Fitting an antibody to a histidine triad protein

Our target is a histidine triad nucleotide-binding protein from Candidatus Terrybacteria. The site centers on the face of a helix, flanked by strands and loops, and mixes hydrophobic patches with charged side chains.

The target sequence: MACLFCRIARKETDTEIIAEVSEAVAFRDIQPKAPIHILIVPRRHLSSLADTTARDRELLGTLLDFSREVAASLGLQDRGYKVAINVGRGGGQVIEHLHLHLLGGWQQGPGTLDV

The starting antibody Fv: VH: DVQLQESGPSLVKPSQTLSLTCSVTGDSVSSEIWSWIRKFPGNRLEYMGYVALSRLKFYNPSLKSRISITRDTSKNQYYLDLNSVTTEDTATYYCANQPLDYWGQGTLVTVSA VL: DIVLTQSPATLSVTPGNSVSLSCRASQSIYDFLHWYQQKSHESPRLLIKYANERESGIPSRFSGSGSGTDFTLSINSVETEDFGMYFCQQSFSIPFTFGGGTKLEIK

Every structure and binding effect here comes from calculation, and none from experiment. Numbering is sequential along each chain. Antibody residues carry VH or VL, and unprefixed residues belong to the target. At the outset, VH lies along the helix from R68 to S73, while VL reaches R28, P35, I36 and R79. Each round is made on, and compared with, the best design so far, the incumbent.

Round 1. We begin with VL F32W and VL F92T. The first phenylalanine packs against I36, L76 and G105; the second touches I36 and hydrogen-bonds to R28 through its backbone. Predicted affinity falls sharply, and no reliable binding arrangement emerges. Tryptophan may crowd the patch, or threonine may leave I36 poorly covered, but we cannot separate the two.

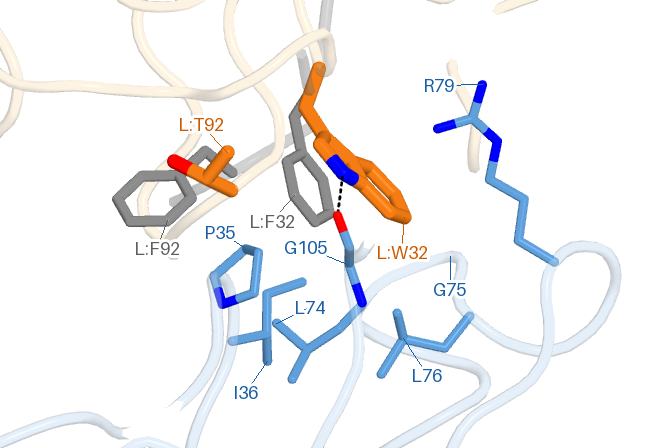
VL F32W and VL F92T near P35, I36, L76 and G105, with old side chains gray, new ones orange and target residues blue. Only one of the repeated predictions is pictured each time, with dashes for its possible hydrogen bonds; the text goes by what most predictions agree on, which may be fewer bonds.

Round 2. VL Y30I replaces a CDR-L1 tyrosine that rests on P35. The change is computed to be strongly unfavorable, and the complex cannot be modelled with confidence. Aromatic faces stack well on proline, which a branched isoleucine probably cannot imitate.

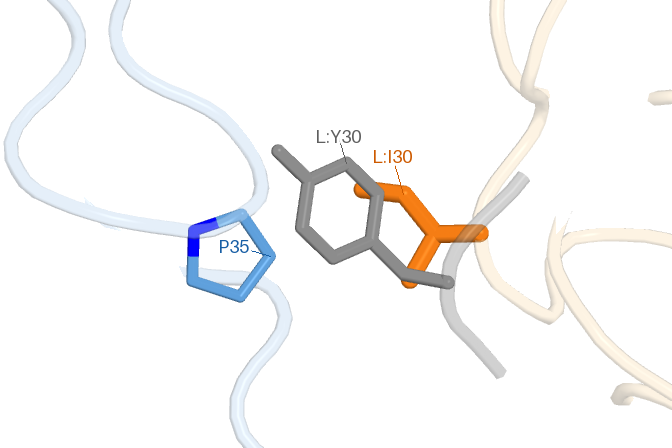
VL Y30I beside P35.

Round 3. Next is VL Y50D, where tyrosine packs on R79 and hydrogen-bonds to the G75 backbone. Computed binding stays about level, so the incumbent remains. Aspartate loses the hydrogen bond but forms a salt bridge with R79, which VL F32 now also touches. The gains and losses seem to cancel.

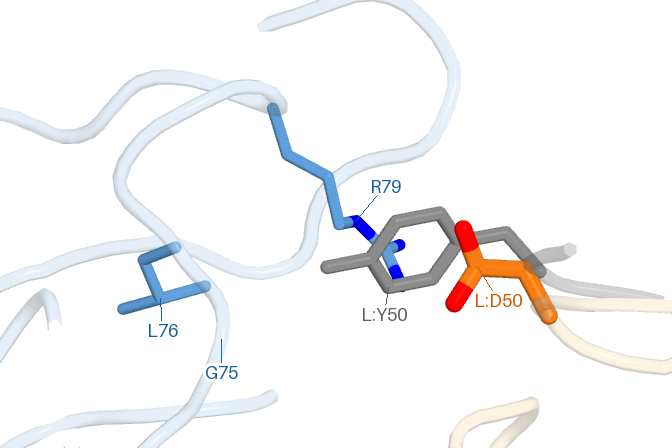
VL Y50D with G75, L76 and R79.

Round 4. VH L56I swaps a CDR-H2 leucine lying against E69 for its isomer. This is expected to reduce affinity, and it leaves the binding geometry uncertain. Since size and hydrophobicity are preserved, the likely issue is shape: isoleucine branches closer to the backbone.

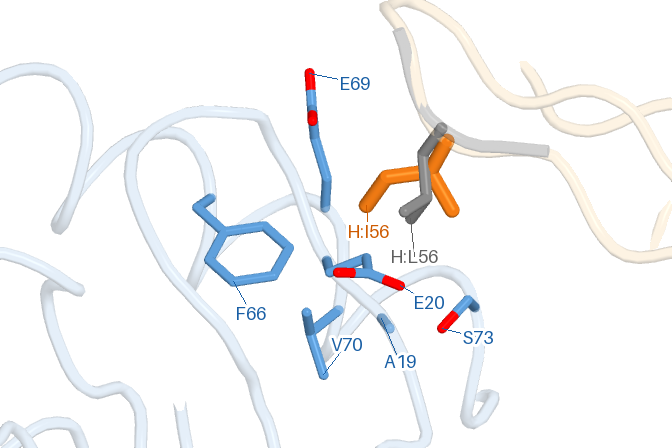
VH L56I among A19, F66, E69 and V70.

Round 5. VH I33V removes one carbon from a side chain that touches A72 and S73. Predicted affinity rises, and this becomes the incumbent. Valine keeps A72 and releases S73, while VH L56 gains contact with V70. Perhaps the smaller residue lets the heavy chain settle better against the helix.

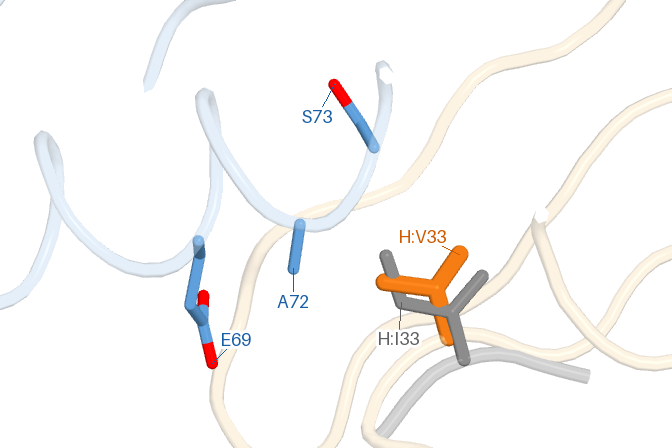
VH I33V facing E69, A72 and S73.

Round 6. Three changes come together: VH L56Y, VL F32L and VL Y50N. The old leucine contacts F66, E69 and V70, the phenylalanine I36, L76 and G105, and the tyrosine R79. The combination is far inferior by the score and yields no dependable complex. Tyrosine may be too bulky at VH 56, though any of the three could be responsible.

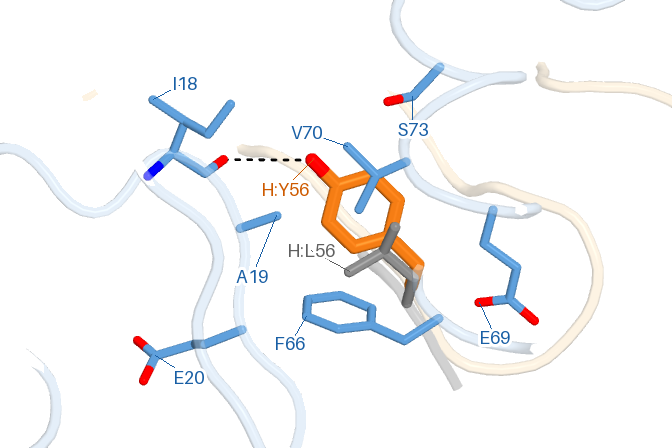
VH L56Y near A19, F66, E69 and V70.

Round 7. VL F32M acts alone on the ring that covers I36, L76 and G105. Computed binding goes up, and we carry the methionine forward. It keeps I36 and G105 and trades L76 for P35. A flexible hydrophobic chain plausibly follows this surface better than a rigid ring.

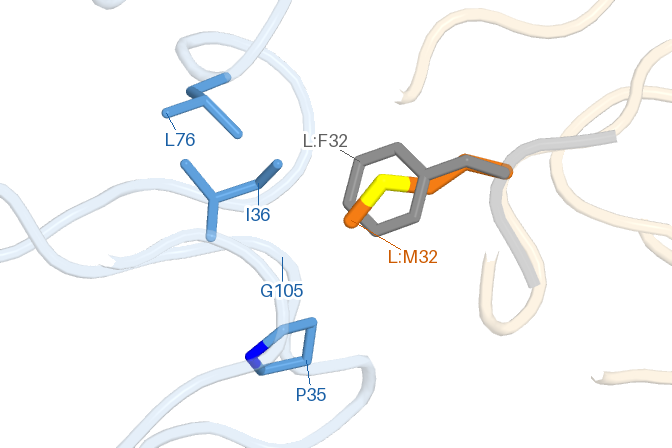
VL F32M against P35, I36, L76 and G105.

Round 8. VL F92Y adds a hydroxyl to a ring that packs on R28 and I36, at a position whose backbone bonds to R28. Predicted affinity hardly moves, and the incumbent stands. Tyrosine preserves those contacts and adds another hydrogen bond to R28. That bond may only repay the cost of displacing water.

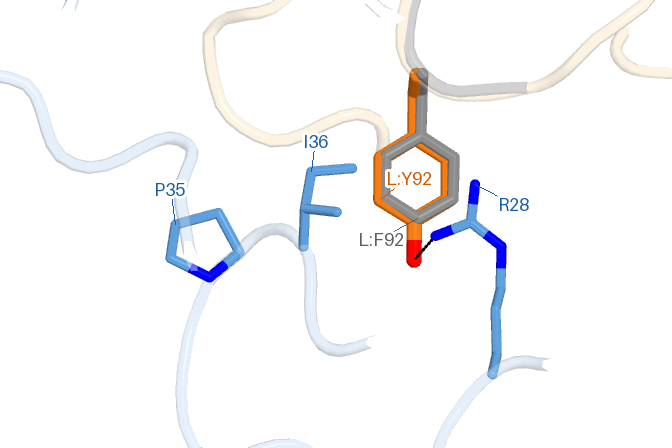
VL F92Y alongside R28, P35 and I36.

Round 9. Now consider VH L56D. The leucine packs on F66, E69 and V70, and its backbone hydrogen-bonds to E69. Computed binding goes down steeply, with no trustworthy placement of the antibody. A carboxylate would probably suffer twice here, being pressed against hydrophobic residues and close to the negative E69.

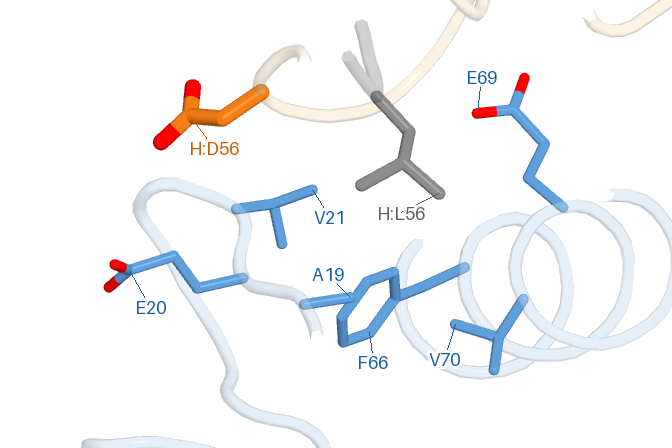
VH L56D amid A19, F66, E69 and V70.

Round 10. In CDR-L3 we have VL I94F with VL F96D. The isoleucine sits on L74, and the phenylalanine only grazes S73 and L74. Together they are expected to reduce affinity greatly, and the modelled complex becomes unreliable. Extra bulk at L74 could be the cause, as could a new charge at a position that usually helps pack VL against VH.

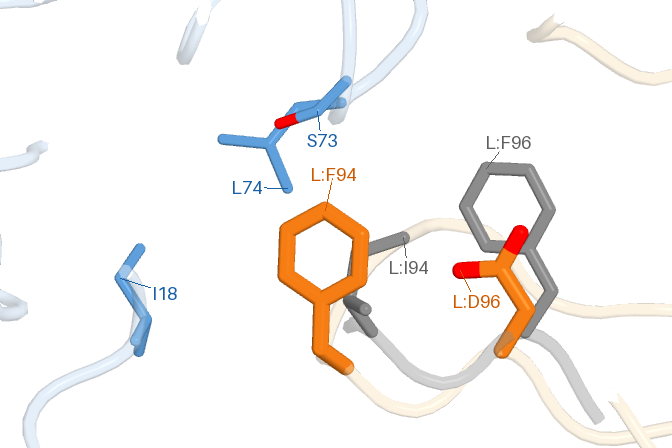
VL I94F and VL F96D near I18, S73 and L74.

Round 11. VH L56N puts a neutral amide in place of the leucine that contacts F66, E69 and V70. The result is inferior by the score. Asparagine holds only F66, and the backbone bond to E69 disappears. Elsewhere VL Y50 bonds to the G75 backbone and VL F96 packs on L74, apparently without compensating. Taken with the isoleucine and aspartate, this suggests that both leucine's shape and its hydrophobicity matter.

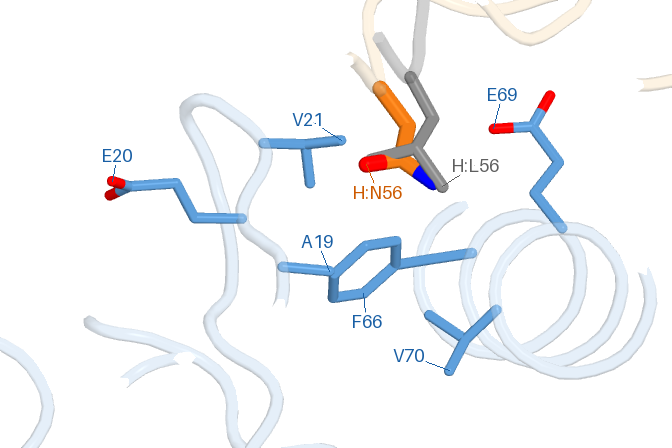
VH L56N next to A19, F66, E69 and V70.

Round 12. This round combines VH L53M, VH S54R and VL F92Y. The leucine just brushes E69, the serine hydrogen-bonds to it through backbone and side chain, and the phenylalanine engages R28 and I36. The set is computed to be favorable, and all three enter the incumbent. Methionine spreads across R68, E69 and A72. Arginine keeps the backbone bond and reaches D65 for a salt bridge, although VH E32 loses its own with R68. Tyrosine again adds a bond to R28, but it made little difference alone, so the gain probably comes from one or both of the longer VH side chains.

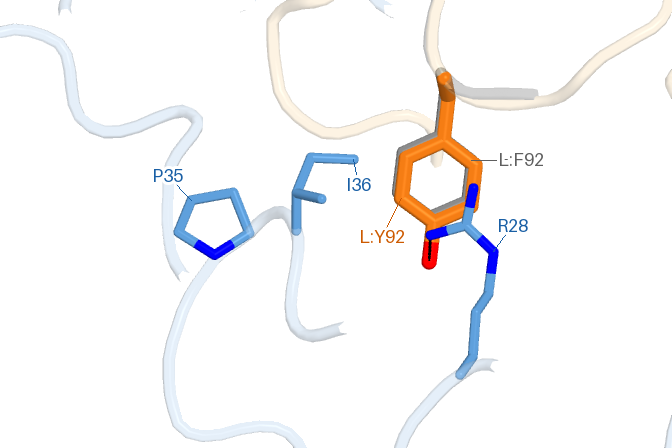
VL F92Y with R28, P35 and I36.

Round 13. VL Y50H substitutes a smaller ring for the tyrosine that meets R79 and the G75 backbone. By the score it is roughly a tie, and tyrosine stays. Histidine still packs on R79 but lacks the hydrogen bond. As with aspartate, that bond appears dispensable.

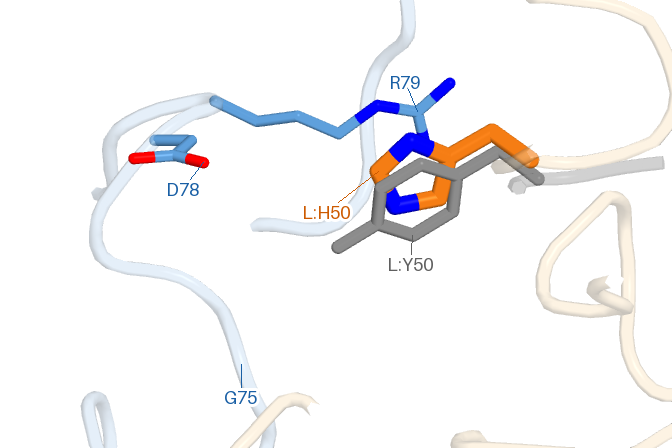
VL Y50H near G75, D78 and R79.

Round 14. On the other chain, VH Y50N replaces a tyrosine lying over S73. Predicted affinity falls. Asparagine hydrogen-bonds to S73, and VL Y50 picks up D78, but VH Q98 stops packing on S73 and VL Y92 loses a bond to R28. The ring's broad surface seems worth more than one polar contact.

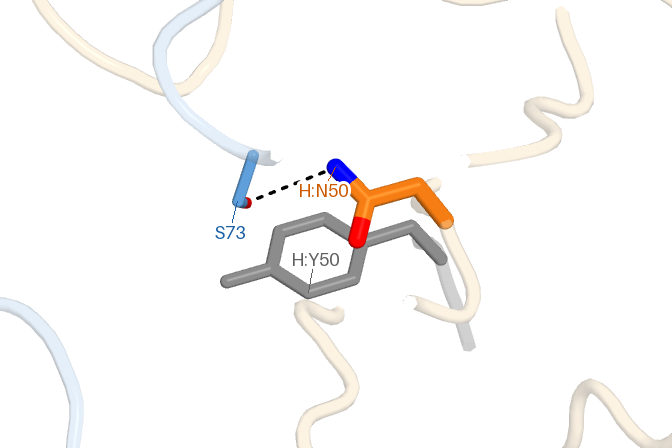
VH Y50N at S73.

Round 15. VH P99K is paired with VL E53S. The CDR-H3 proline lies at the fringe of G75 and D78, while the glutamate forms a salt bridge with R79. The pair is expected to enhance affinity, and both are kept. Lysine forms a salt bridge with D78, serine makes no lasting target contact, and VL Y50 now packs on D78. A more positive antibody surface may suit that aspartate, though neither change is tested alone.

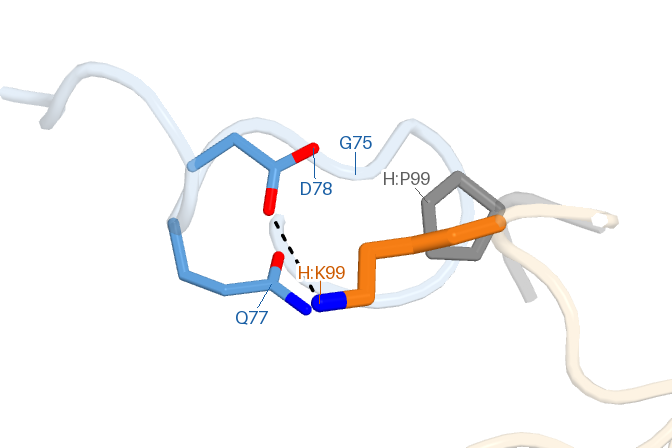
VH P99K beside G75, Q77 and D78.

Round 16. Here we take VH V33I, VH Q98T and VL S93F. Valine touches A72, glutamine packs on S73 and bonds to its backbone, and serine skims R28 and L74. The trio is computed to be highly unfavorable. Isoleucine adds S73 and phenylalanine packs on R28, but threonine loses the hydrogen bond. CDR-H2 also shifts: VH A52 leaves E69, VH M53 leaves A72, and a backbone bond to E69 passes from VH R55 to VH M53. A poorer fit on the helix is plausible, with no single change isolated.

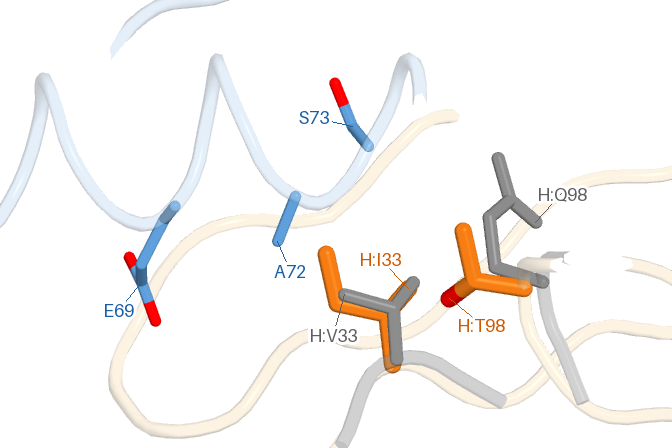
VH V33I and VH Q98T along E69, A72 and S73.

Round 17. VH V33I, VH M53L and VH K99P restore three starting residues. The valine contacts A72, the methionine R68, E69 and A72, and the lysine D78. Computed binding goes down, so the incumbent holds. Isoleucine regains S73, leucine scarcely reaches E69, proline rests on G75, and VH A52 loses E69. Salt bridges appear from VH E32 to R68 and from VL K49 to D78, yet they seemingly cannot offset the combined losses.

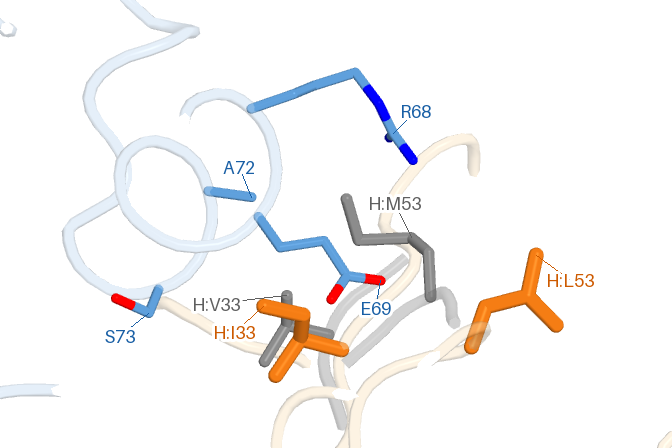
VH V33I and VH M53L opposite R68, E69, A72 and S73.

The best design is therefore the one from round 15, far superior to the start by the score and with a confidently modelled interface. It carries VH I33V, VH L53M, VH S54R and VH P99K, together with VL F32M, VL E53S and VL F92Y.

Its sequence: VH: DVQLQESGPSLVKPSQTLSLTCSVTGDSVSSEVWSWIRKFPGNRLEYMGYVAMRRLKFYNPSLKSRISITRDTSKNQYYLDLNSVTTEDTATYYCANQKLDYWGQGTLVTVSA VL: DIVLTQSPATLSVTPGNSVSLSCRASQSIYDMLHWYQQKSHESPRLLIKYANSRESGIPSRFSGSGSGTDFTLSINSVETEDFGMYFCQQSYSIPFTFGGGTKLEIK

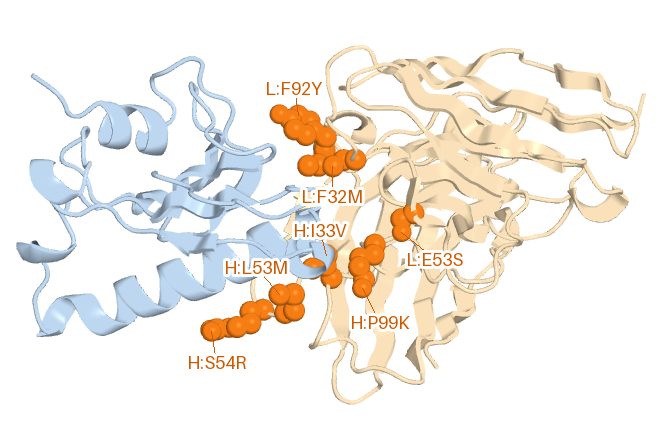
The final complex, with the target pale blue, the antibody pale orange and the changed side chains as orange spheres.

So what does this target want? Along the helix, the predictions favor a small valine at VH 33, an aromatic ring at VH 50, and leucine at VH 56 against A19, F66, E69 and V70. On the light chain, they favor tyrosine at VL 30 over P35 and a flexible methionine at VL 32 over I36. Either phenylalanine or tyrosine serves at VL 92, and VL 50 tolerates tyrosine, histidine or aspartate.

With support only from combined changes, they also favor methionine at VH 53 and positive side chains at VH 54 and VH 99, facing D65 and D78. The best model retains VH R55 on E23, VH Q98 on S73, VL D31 on R79 and VL I94 on L74, though none is tested singly. The predictions argue against polar or beta-branched residues at VH 56, against giving up the rings at VH 50 and VL 30, and against assuming that an added hydrogen bond or salt bridge will strengthen binding.